# Designing an antibody Fv against the GlcA/glcB antiterminator PRD domain

Our target is the PRD domain of the GlcA/glcB genes antiterminator from Staphylococcus carnosus.

Here is its sequence: EVRLTNEIINKSILIMEHDLKYKIDTNSIQYQRFIRHIQFLIRRLQKGEIIQVNDEFGNMLKAHYPLCYNIAVKIIKMMQQHLDVEVYEAELIYLTLHINHFTQQNEKN

And here is the antibody Fv we start from: VH: QVQLVQSGAEVKKPGASVKVSCKGSGYTFTDFSIHWVRQAPGQRLEWIGEISPKKGTTKYNQKFKGRVTLTVDISASTAYMELSSLRSEDTAVYYCARNFLVIQAAIWGQGTLVTVSS VL: DVVMTQSPLSLPVTPGEPASISCRSSQSFGDYPAEFGFNWYLQKPGQSPQLLIYGIYYRYSGVPDRFSGSGSGTDFTLKISRVEAEDVGVYYCMQSLQLPITFGQGTKVEIK

Predicted complex (target, then binder):
Amino acid sequence: EVRLTNEIINKSILIMEHDLKYKIDTNSIQYQRFIRHIQFLIRRLQKGEIIQVNDEFGNMLKAHYPLCYNIAVKIIKMMQQHLDVEVYEAELIYLTLHINHFTQQNEKN
Amino acid sequence: QVQLVQSGAEVKKPGASVKVSCKGSGYTFTDFSIHWVRQAPGQRLEWIGEISPKKGTTKYNQKFKGRVTLTVDISASTAYMELSSLRSEDTAVYYCARNFLVIQAAIWGQGTLVTVSS
Amino acid sequence: DVVMTQSPLSLPVTPGEPASISCRSSQSFGDYPAEFGFNWYLQKPGQSPQLLIYGIYYRYSGVPDRFSGSGSGTDFTLKISRVEAEDVGVYYCMQSLQLPITFGQGTKVEIK
């Protein structure tokens, strides 16, 4: 549903802004890419589609990208509650990497 | 520091086999899959296959299926690529490359020159 | 097999100037996470390939910010905002969306 998707997007942005400690520029290409990522993630979860990842990357991901990992975990937990689904490790990995790229662009500004 | 160190150059005759090794260090060897890729002189990079050290599962480029075998020795943190029934067109530099998380072929070995000549 | 086609195949550059390399795929990439099946590599003279860009857009660790990637569908671009002497070598695009993994022909970047 469009309303549920927009609610999840808005809460994801609030989690990011709170933990990153700055306001996100909603006119940026980085924002547009992030929103698209969230929209496709929601779509996959609603269809019951699971991305396969054969290795356990959790500890390594947390060690390499601790801030981005924690943000991704918060967003995933919020999505699980709203959608009443379980979200698998592959989505956490991809989301963490996407958030990391987002923060790299903003730090250089 | 993550490193993939490959065995030295090989010279082989047509019809022989070659086995190239790739030793991983600086990480837990079973965490990430290993690709094998070759590059003949003046040619583009060509994917040979992939092996998961944890499960031992393999994926092969059908071009090489029947002639290539990928294996691992977990205790030695080493992956192997064996190519049989060598032909002159198999002359190439052979690379191993390790994934990083979901990123394919992120870290590469130094390459192994295999020369097939009569 | 998915065919990756690069242009130009040879790109002479002057240091300090921008450079742009195109890669076209014979099959369309979908949106996220299919984007993670597209990478750019640089093979410097006498060296093995090095990952520059993964997921169409994302610089790998240690890659200078003068490198950027863009694209969608079948058309992808690597840009170097200000070429440096150390950027010479052969650039390859790669798809891992479908097996077999395939690479472009390479674009040789050299100082003119």

Every structure and every effect on binding that follows is computed, and none has been measured.

## Step 1: L:Asp31Tyr

We mark the binder's heavy and light chains H: and L:, leave target residues unprefixed, and number each chain sequentially. We begin in CDR-L1, where L:Asp31 rests against the target's Phe40, and change it to tyrosine.

The predicted effect is large and positive. The tyrosine keeps Phe40 and also lies against Arg36, probably because a broad ring can cover both a phenyl group and an arginine side chain. We carry this mutation forward.

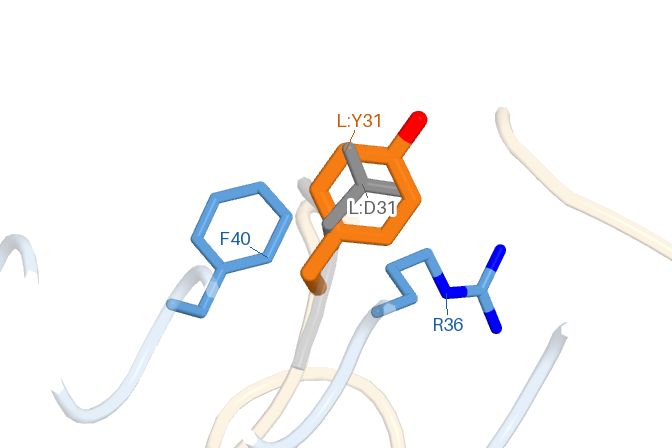
L:Asp31Tyr beside Arg36 and Phe40, with the old side chain in gray, the new one in orange and target residues in blue. Throughout, dashed lines are the polar contacts of just the one model drawn; the text follows the consensus of the predictions, so the two can differ.

## Step 2: L:Tyr58Ile

Over in CDR-L2, L:Tyr58 lies along a target helix, touching Leu97, His98 and His101 and hydrogen bonding to His98. Suppose we make it isoleucine.

This variant is predicted to bind worse than the best design so far. Of those partners only His101 remains, which suggests that a short, branched side chain cannot span this stretch of helix.

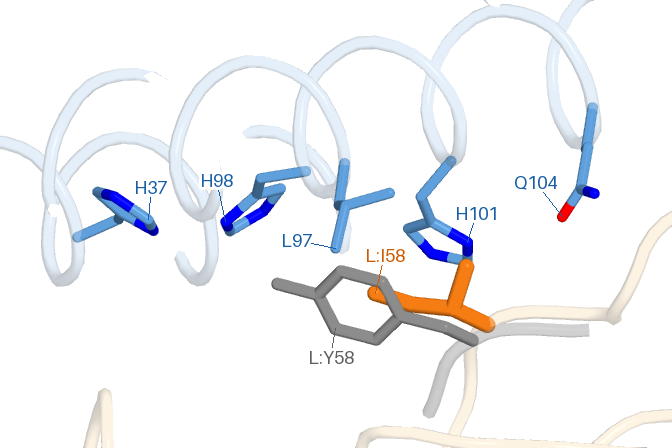
L:Tyr58Ile, with Leu97, His98 and His101 nearby.

## Step 3: L:Tyr32Asp

L:Tyr32 sits among His37, Phe40, Leu41, Arg44 and Tyr94, with hydrogen bonds to Arg44 and Glu91. Here it becomes aspartate.

The mutation is predicted to destabilize the complex. Aspartate forms a salt bridge with Arg44 and a hydrogen bond to His37, but gives up Leu41, Glu91 and Tyr94. Apparently a charge pair does not make up for a ring that fills the site.

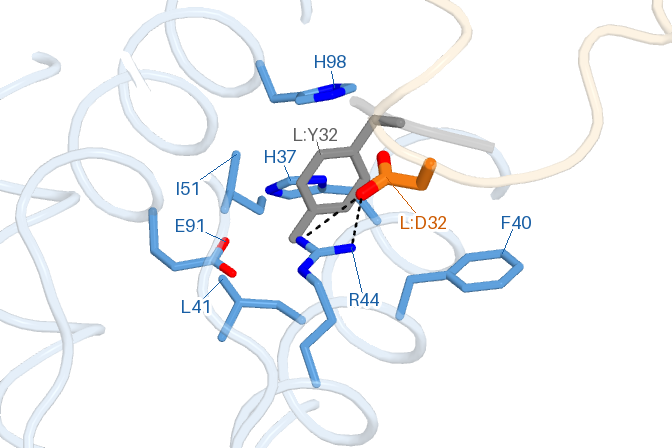
L:Tyr32Asp among His37, Phe40, Arg44 and Glu91.

## Step 4: L:Tyr32Trp/L:Tyr57Asp

Now that same tyrosine becomes tryptophan, while L:Tyr57, which touches Arg33 and hydrogen bonds to Arg36, becomes aspartate.

The pair scores far below the best design so far. The binder cannot be placed reliably, so we have no new contacts to read. Tryptophan may be too bulky, or the ring at L:57 may be missed; we cannot separate the two.

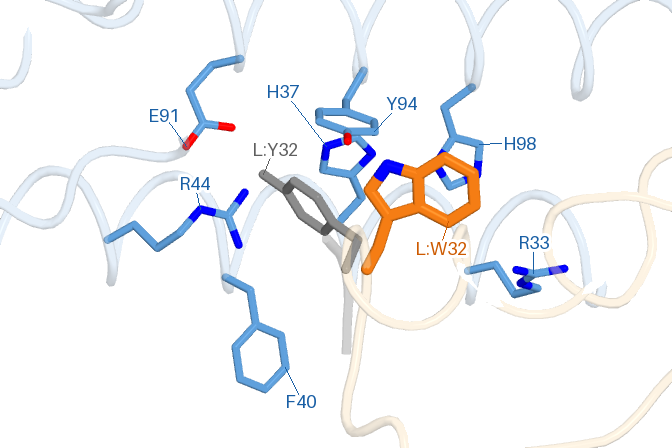
L:Tyr32Trp, shown with His37, Phe40, Arg44 and Tyr94.

## Step 5: L:Tyr58Glu

We return to L:Tyr58, on Leu97, His98 and His101, and try glutamate.

The result is a far poorer predicted binder, with no dependable model of the complex. One plausible reason is the cost of stripping water from a carboxylate on a partly nonpolar surface.

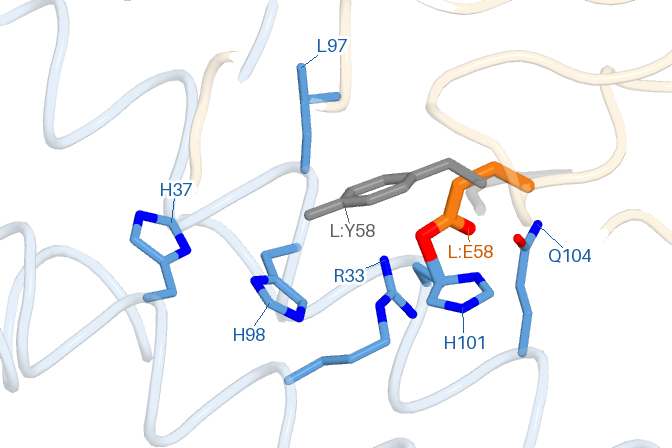
L:Tyr58Glu near Leu97, His98 and His101.

## Step 6: L:Tyr57Gln/L:Tyr58Leu

What if both CDR-L2 tyrosines change? Glutamine replaces the one at Arg33 and Arg36, and leucine the one at Leu97, His98 and His101.

The predicted effect is strongly negative. L:Gln57 touches Arg33 and His101 without the hydrogen bond to Arg36, and L:Leu58 keeps only His101. Losing His98 echoes the isoleucine result, though either mutation could be responsible.

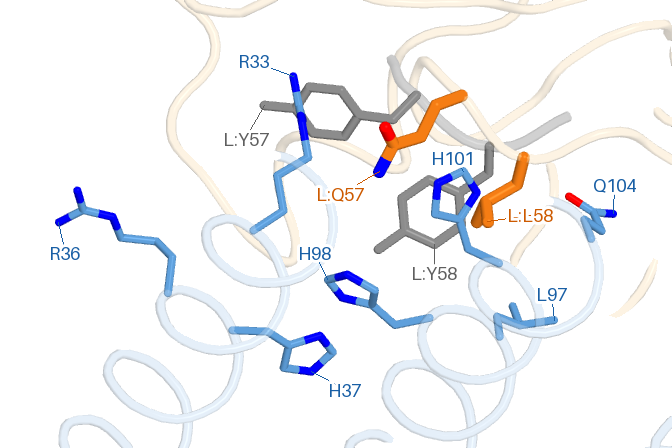
L:Tyr57Gln/L:Tyr58Leu, with Arg33, Arg36, His98 and His101.

## Step 7: H:Asp31Lys/L:Tyr32Met

This step involves both chains. H:Asp31, which leans on Met60 from CDR-H1, becomes lysine, and L:Tyr32, in its site by Phe40, Arg44 and Tyr94, becomes methionine.

Together they are predicted to destabilize the complex greatly. The binder shifts: the lysine meets Glu56 and Met60 and has a backbone hydrogen bond with Asn54, while the methionine only grazes Phe40 and Arg44. Step 3 makes the lost tyrosine a natural suspect, but the lysine is never tested alone.

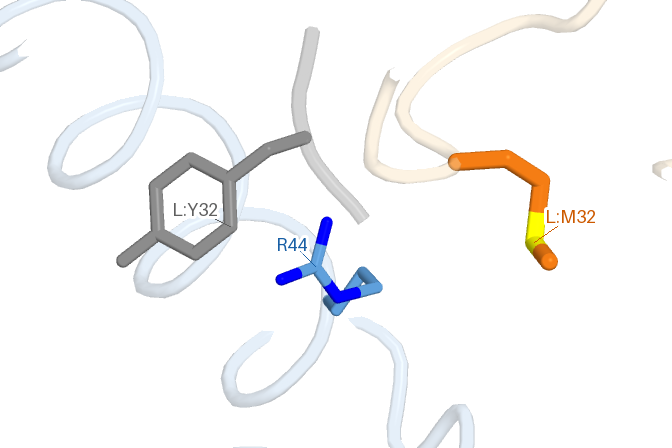
L:Tyr32Met beside Arg44, with the old binder laid onto the new pose.

## Step 8: H:Val102Trp

In CDR-H3, H:Val102 nestles against Ile93 and Tyr94. We exchange it for tryptophan.

This design is predicted to bind far worse, and its position on the target is uncertain. The likely explanation is that a space suited to valine has no room for an indole.

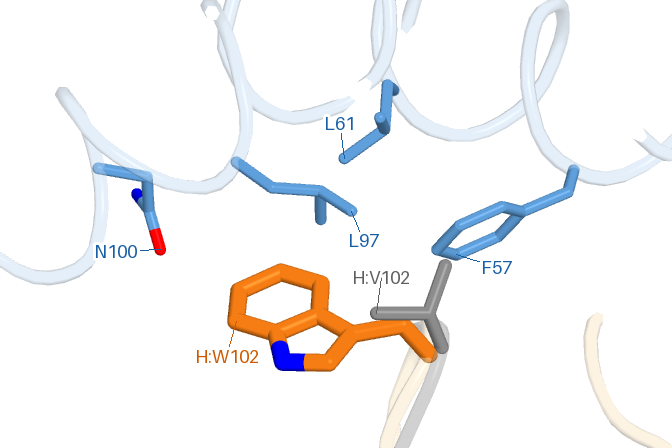
H:Val102Trp near Phe57, Leu61 and Leu97, with the old binder superimposed on the new pose.

## Step 9: H:Phe32Ser

H:Phe32 in CDR-H1 contacts Phe57 and Met60, and now becomes serine.

The predicted effect is probably negative, though there is some doubt. Serine only brushes Asp55 and Met60, while its neighbor H:Ser33 gains hydrogen bonds to Asp55. Those polar contacts may not repay the lost hydrophobic packing, and we keep the phenylalanine.

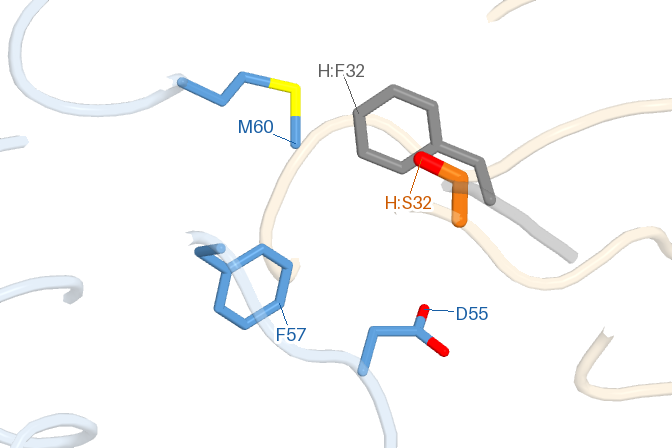
H:Phe32Ser with Asp55, Phe57 and Met60.

## Step 10: H:Val102Pro

Back at H:Val102, against Ile93 and Tyr94, we try proline, which is close to valine in size.

It scores far below the best design so far, with no trustworthy placement of the binder. Proline restricts the backbone and removes an amide hydrogen, so it may distort CDR-H3.

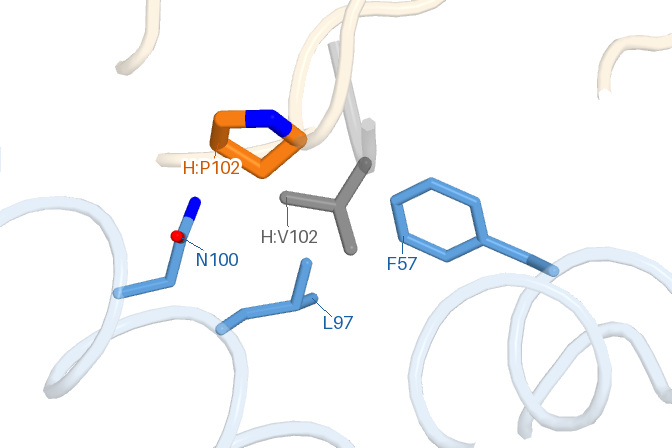
H:Val102Pro near Phe57, Leu97 and Asn100, with the old binder overlaid on the new pose.

## Step 11: L:Arg59Leu

L:Arg59 in CDR-L2 makes only glancing contact with His101, Gln104 and Gln105. We put leucine there.

That gives a poorer predicted binder. Leucine skims the same residues just as lightly, so the contacts do not explain the drop.

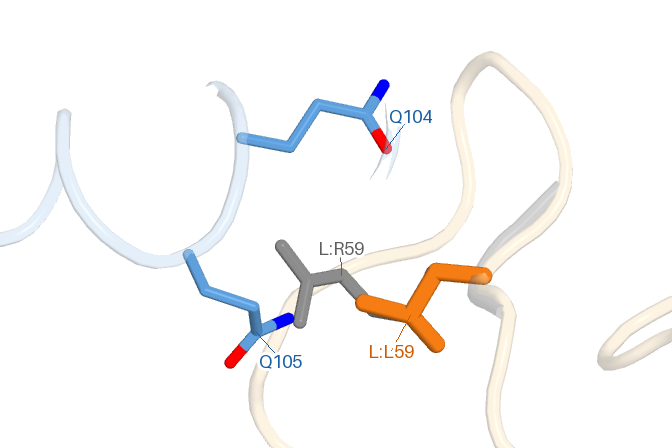
L:Arg59Leu next to Gln104 and Gln105.

## Step 12: H:Leu101Met

H:Leu101 in CDR-H3 rests on Phe57, and here it becomes the longer, more flexible methionine.

The mutation is predicted to destabilize the complex. Methionine adds Met60 and Leu61, but across the interface L:Tyr31 loses Arg36, and L:Phe36 and L:Tyr58 both lose Leu97. Perhaps the local gain comes at the expense of the light chain's fit.

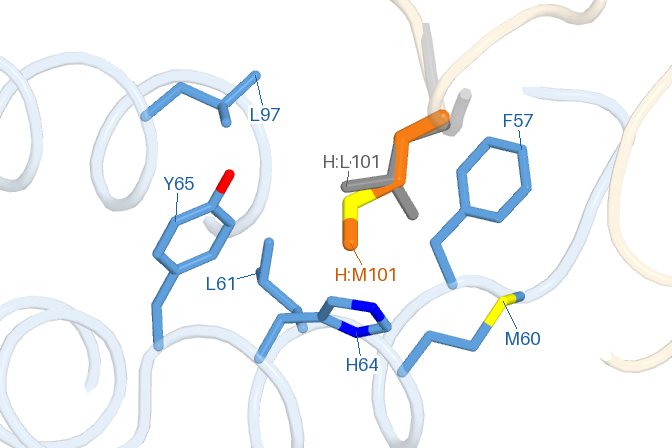
H:Leu101Met facing Phe57, Met60 and Leu61.

## Step 13: L:Glu35Trp

L:Glu35 in CDR-L1 forms a salt bridge with Arg36. We replace it with tryptophan.

The predicted effect is negative. The indole settles on His98, but the salt bridge is gone and L:Tyr58 slips off Leu97. An acid seems to suit this arginine-bearing part of the target better than added bulk.

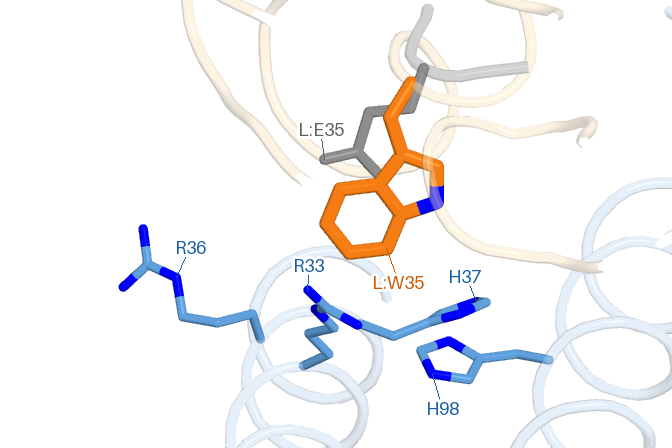
L:Glu35Trp with Arg33, Arg36, His37 and His98.

## Step 14: H:Leu101Phe/L:Tyr58Met

Next, H:Leu101, on Phe57, becomes phenylalanine, and L:Tyr58, on Leu97, His98 and His101, becomes methionine.

This pair is predicted to bind better than the best design so far, and we carry both mutations forward. H:Phe101 spreads over Phe57, Met60, Leu61 and His64. L:Met58 gives up Leu97 and the hydrogen bond but touches both His98 and His101, and L:Tyr57 now reaches His101 too. An unbranched chain may follow the helix where isoleucine and leucine cannot, although this step alone cannot assign the credit.

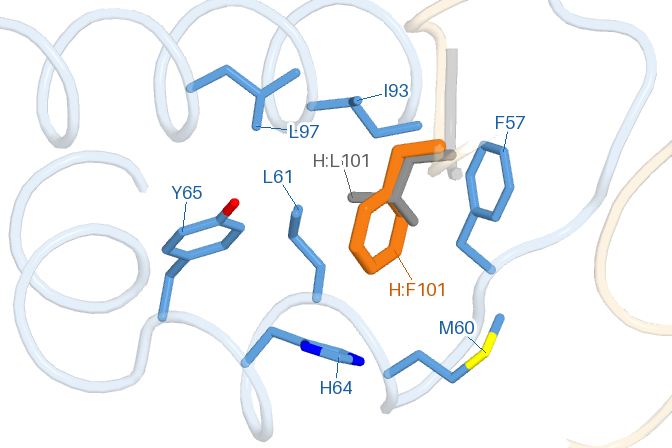
H:Leu101Phe against Phe57, Met60, Leu61 and His64.

## Step 15: L:Arg59Tyr

In this updated design, L:Arg59 sits near Lys108, another positive charge. We try tyrosine.

Predicted binding is essentially unchanged, so arginine stays. Tyrosine removes the like-charge pairing and touches Gln105, but H:Phe32 loses Met60 and L:Tyr32 loses its backbone hydrogen bond with Arg44. The gains and losses may simply cancel.

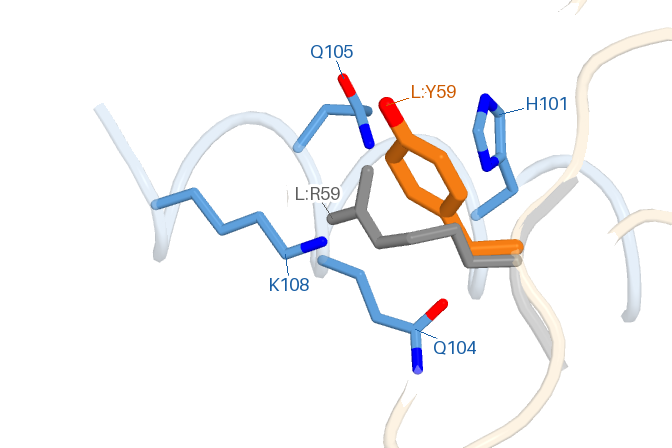
L:Arg59Tyr alongside His101, Gln104, Gln105 and Lys108.

## Step 16: H:Phe101Trp/L:Tyr31Asp

H:Phe101, covering Phe57, Met60, Leu61 and His64, grows to tryptophan, while L:Tyr31, on Arg36 and Phe40, returns to aspartate.

We get a far poorer predicted binder, whose modelled complex is too uncertain to interpret. Undoing step 1 probably contributes, and the tryptophan may also crowd its site, but its share is unknown.

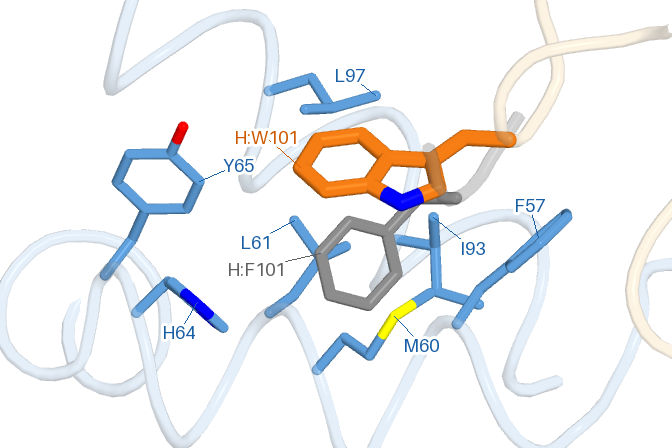
H:Phe101Trp, shown with Phe57, Met60, Leu61 and His64.

## Step 17: H:Phe101Leu

Now H:Phe101, on that same patch from Phe57 to His64, goes back to leucine, with L:Met58 left in place.

This scores about level with the best design so far, which keeps its phenylalanine. Leucine here reaches Phe57, Met60 and Leu61, though not His64. Notice what that tells us about step 14: since the ring can go at little predicted cost, L:Met58 probably supplies much of that gain.

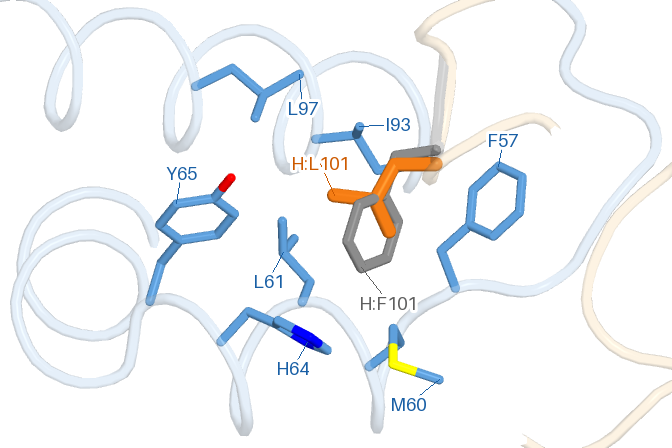
H:Phe101Leu beside Phe57, Met60, Leu61 and His64.

## Step 18: L:Arg59Trp

L:Arg59, still close to the positive Lys108, becomes tryptophan.

The mutation is predicted to stabilize the complex slightly, and we carry it forward. The indole lies across His101, Gln104 and Gln105, and L:Tyr32 picks up Phe40. Broader coverage of the helix may account for the small gain.

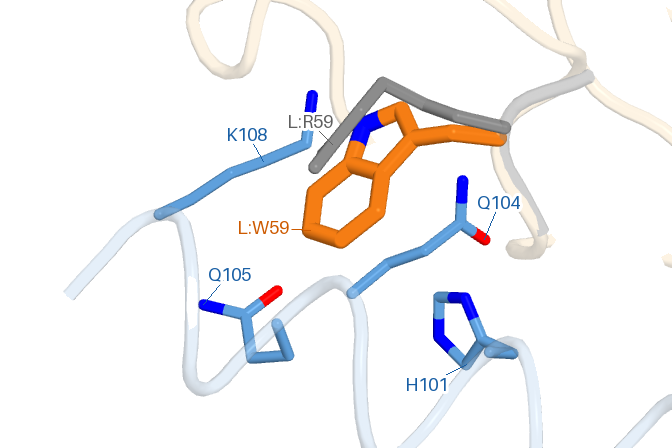
L:Arg59Trp with His101, Gln104, Gln105 and Lys108.

## Step 19: L:Trp59Lys

We then swap that tryptophan, on His101, Gln104 and Gln105, for lysine.

The predicted effect is about neutral, so tryptophan stays. Lysine hydrogen bonds to Gln105 while bringing a positive charge back near Lys108. That repulsion therefore seems minor, and a polar contact may stand in for the ring's packing.

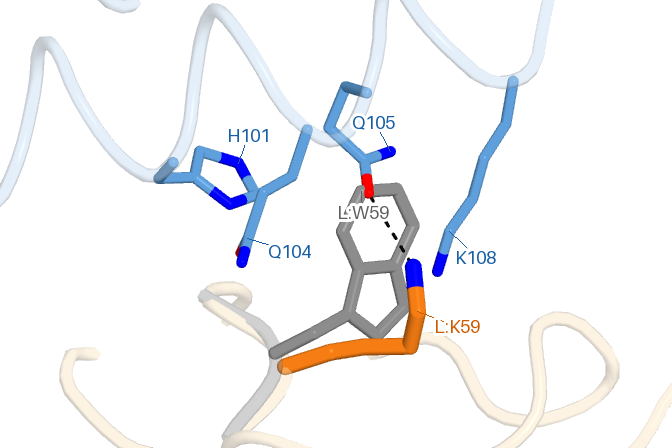
L:Trp59Lys near His101, Gln104, Gln105 and Lys108.

## The design with H:Leu101Phe/L:Asp31Tyr/L:Tyr58Met/L:Arg59Trp

The best design overall comes from step 18, and it is predicted to bind far better than our starting Fv.

Here is its sequence: VH: QVQLVQSGAEVKKPGASVKVSCKGSGYTFTDFSIHWVRQAPGQRLEWIGEISPKKGTTKYNQKFKGRVTLTVDISASTAYMELSSLRSEDTAVYYCARNFFVIQAAIWGQGTLVTVSS VL: DVVMTQSPLSLPVTPGEPASISCRSSQSFGYYPAEFGFNWYLQKPGQSPQLLIYGIYMWYSGVPDRFSGSGSGTDFTLKISRVEAEDVGVYYCMQSLQLPITFGQGTKVEIK

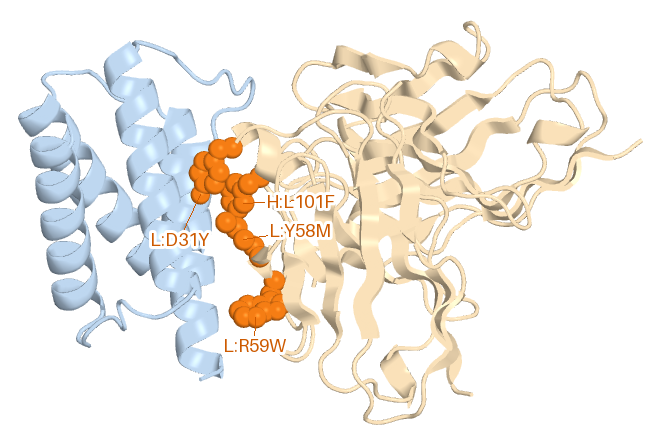
The whole final complex, with the target in pale blue, the binder in pale orange and side chains that differ from the start as orange spheres.

So what does this target want? Around Arg36, Phe40 and Arg44, the predictions favor tyrosines in CDR-L1. L:Tyr31 brings the largest predicted gain, and L:Tyr32 joins ring packing with hydrogen bonds to Arg44 and Glu91. They also favor keeping L:Glu35 paired with Arg36.

On the hydrophobic patch of Phe57, Met60 and Leu61, they favor phenylalanine or leucine at H:101, and probably phenylalanine at H:32. Against Ile93 and Tyr94, they favor the compact valine at H:102. At His98 and His101, flexible methionine appears the best choice tried for L:58, next to a retained L:Tyr57. L:59 is more permissive, with tryptophan slightly ahead of arginine and lysine about level with tryptophan.

Finally, the predictions argue against acids at L:31, L:32 and L:58, branched aliphatic side chains at L:58 and L:59, methionine at H:101, and tryptophan or proline at H:102. They favor designs that keep both chains seated, since a new salt bridge or extra local packing can still accompany a poorer predicted binder.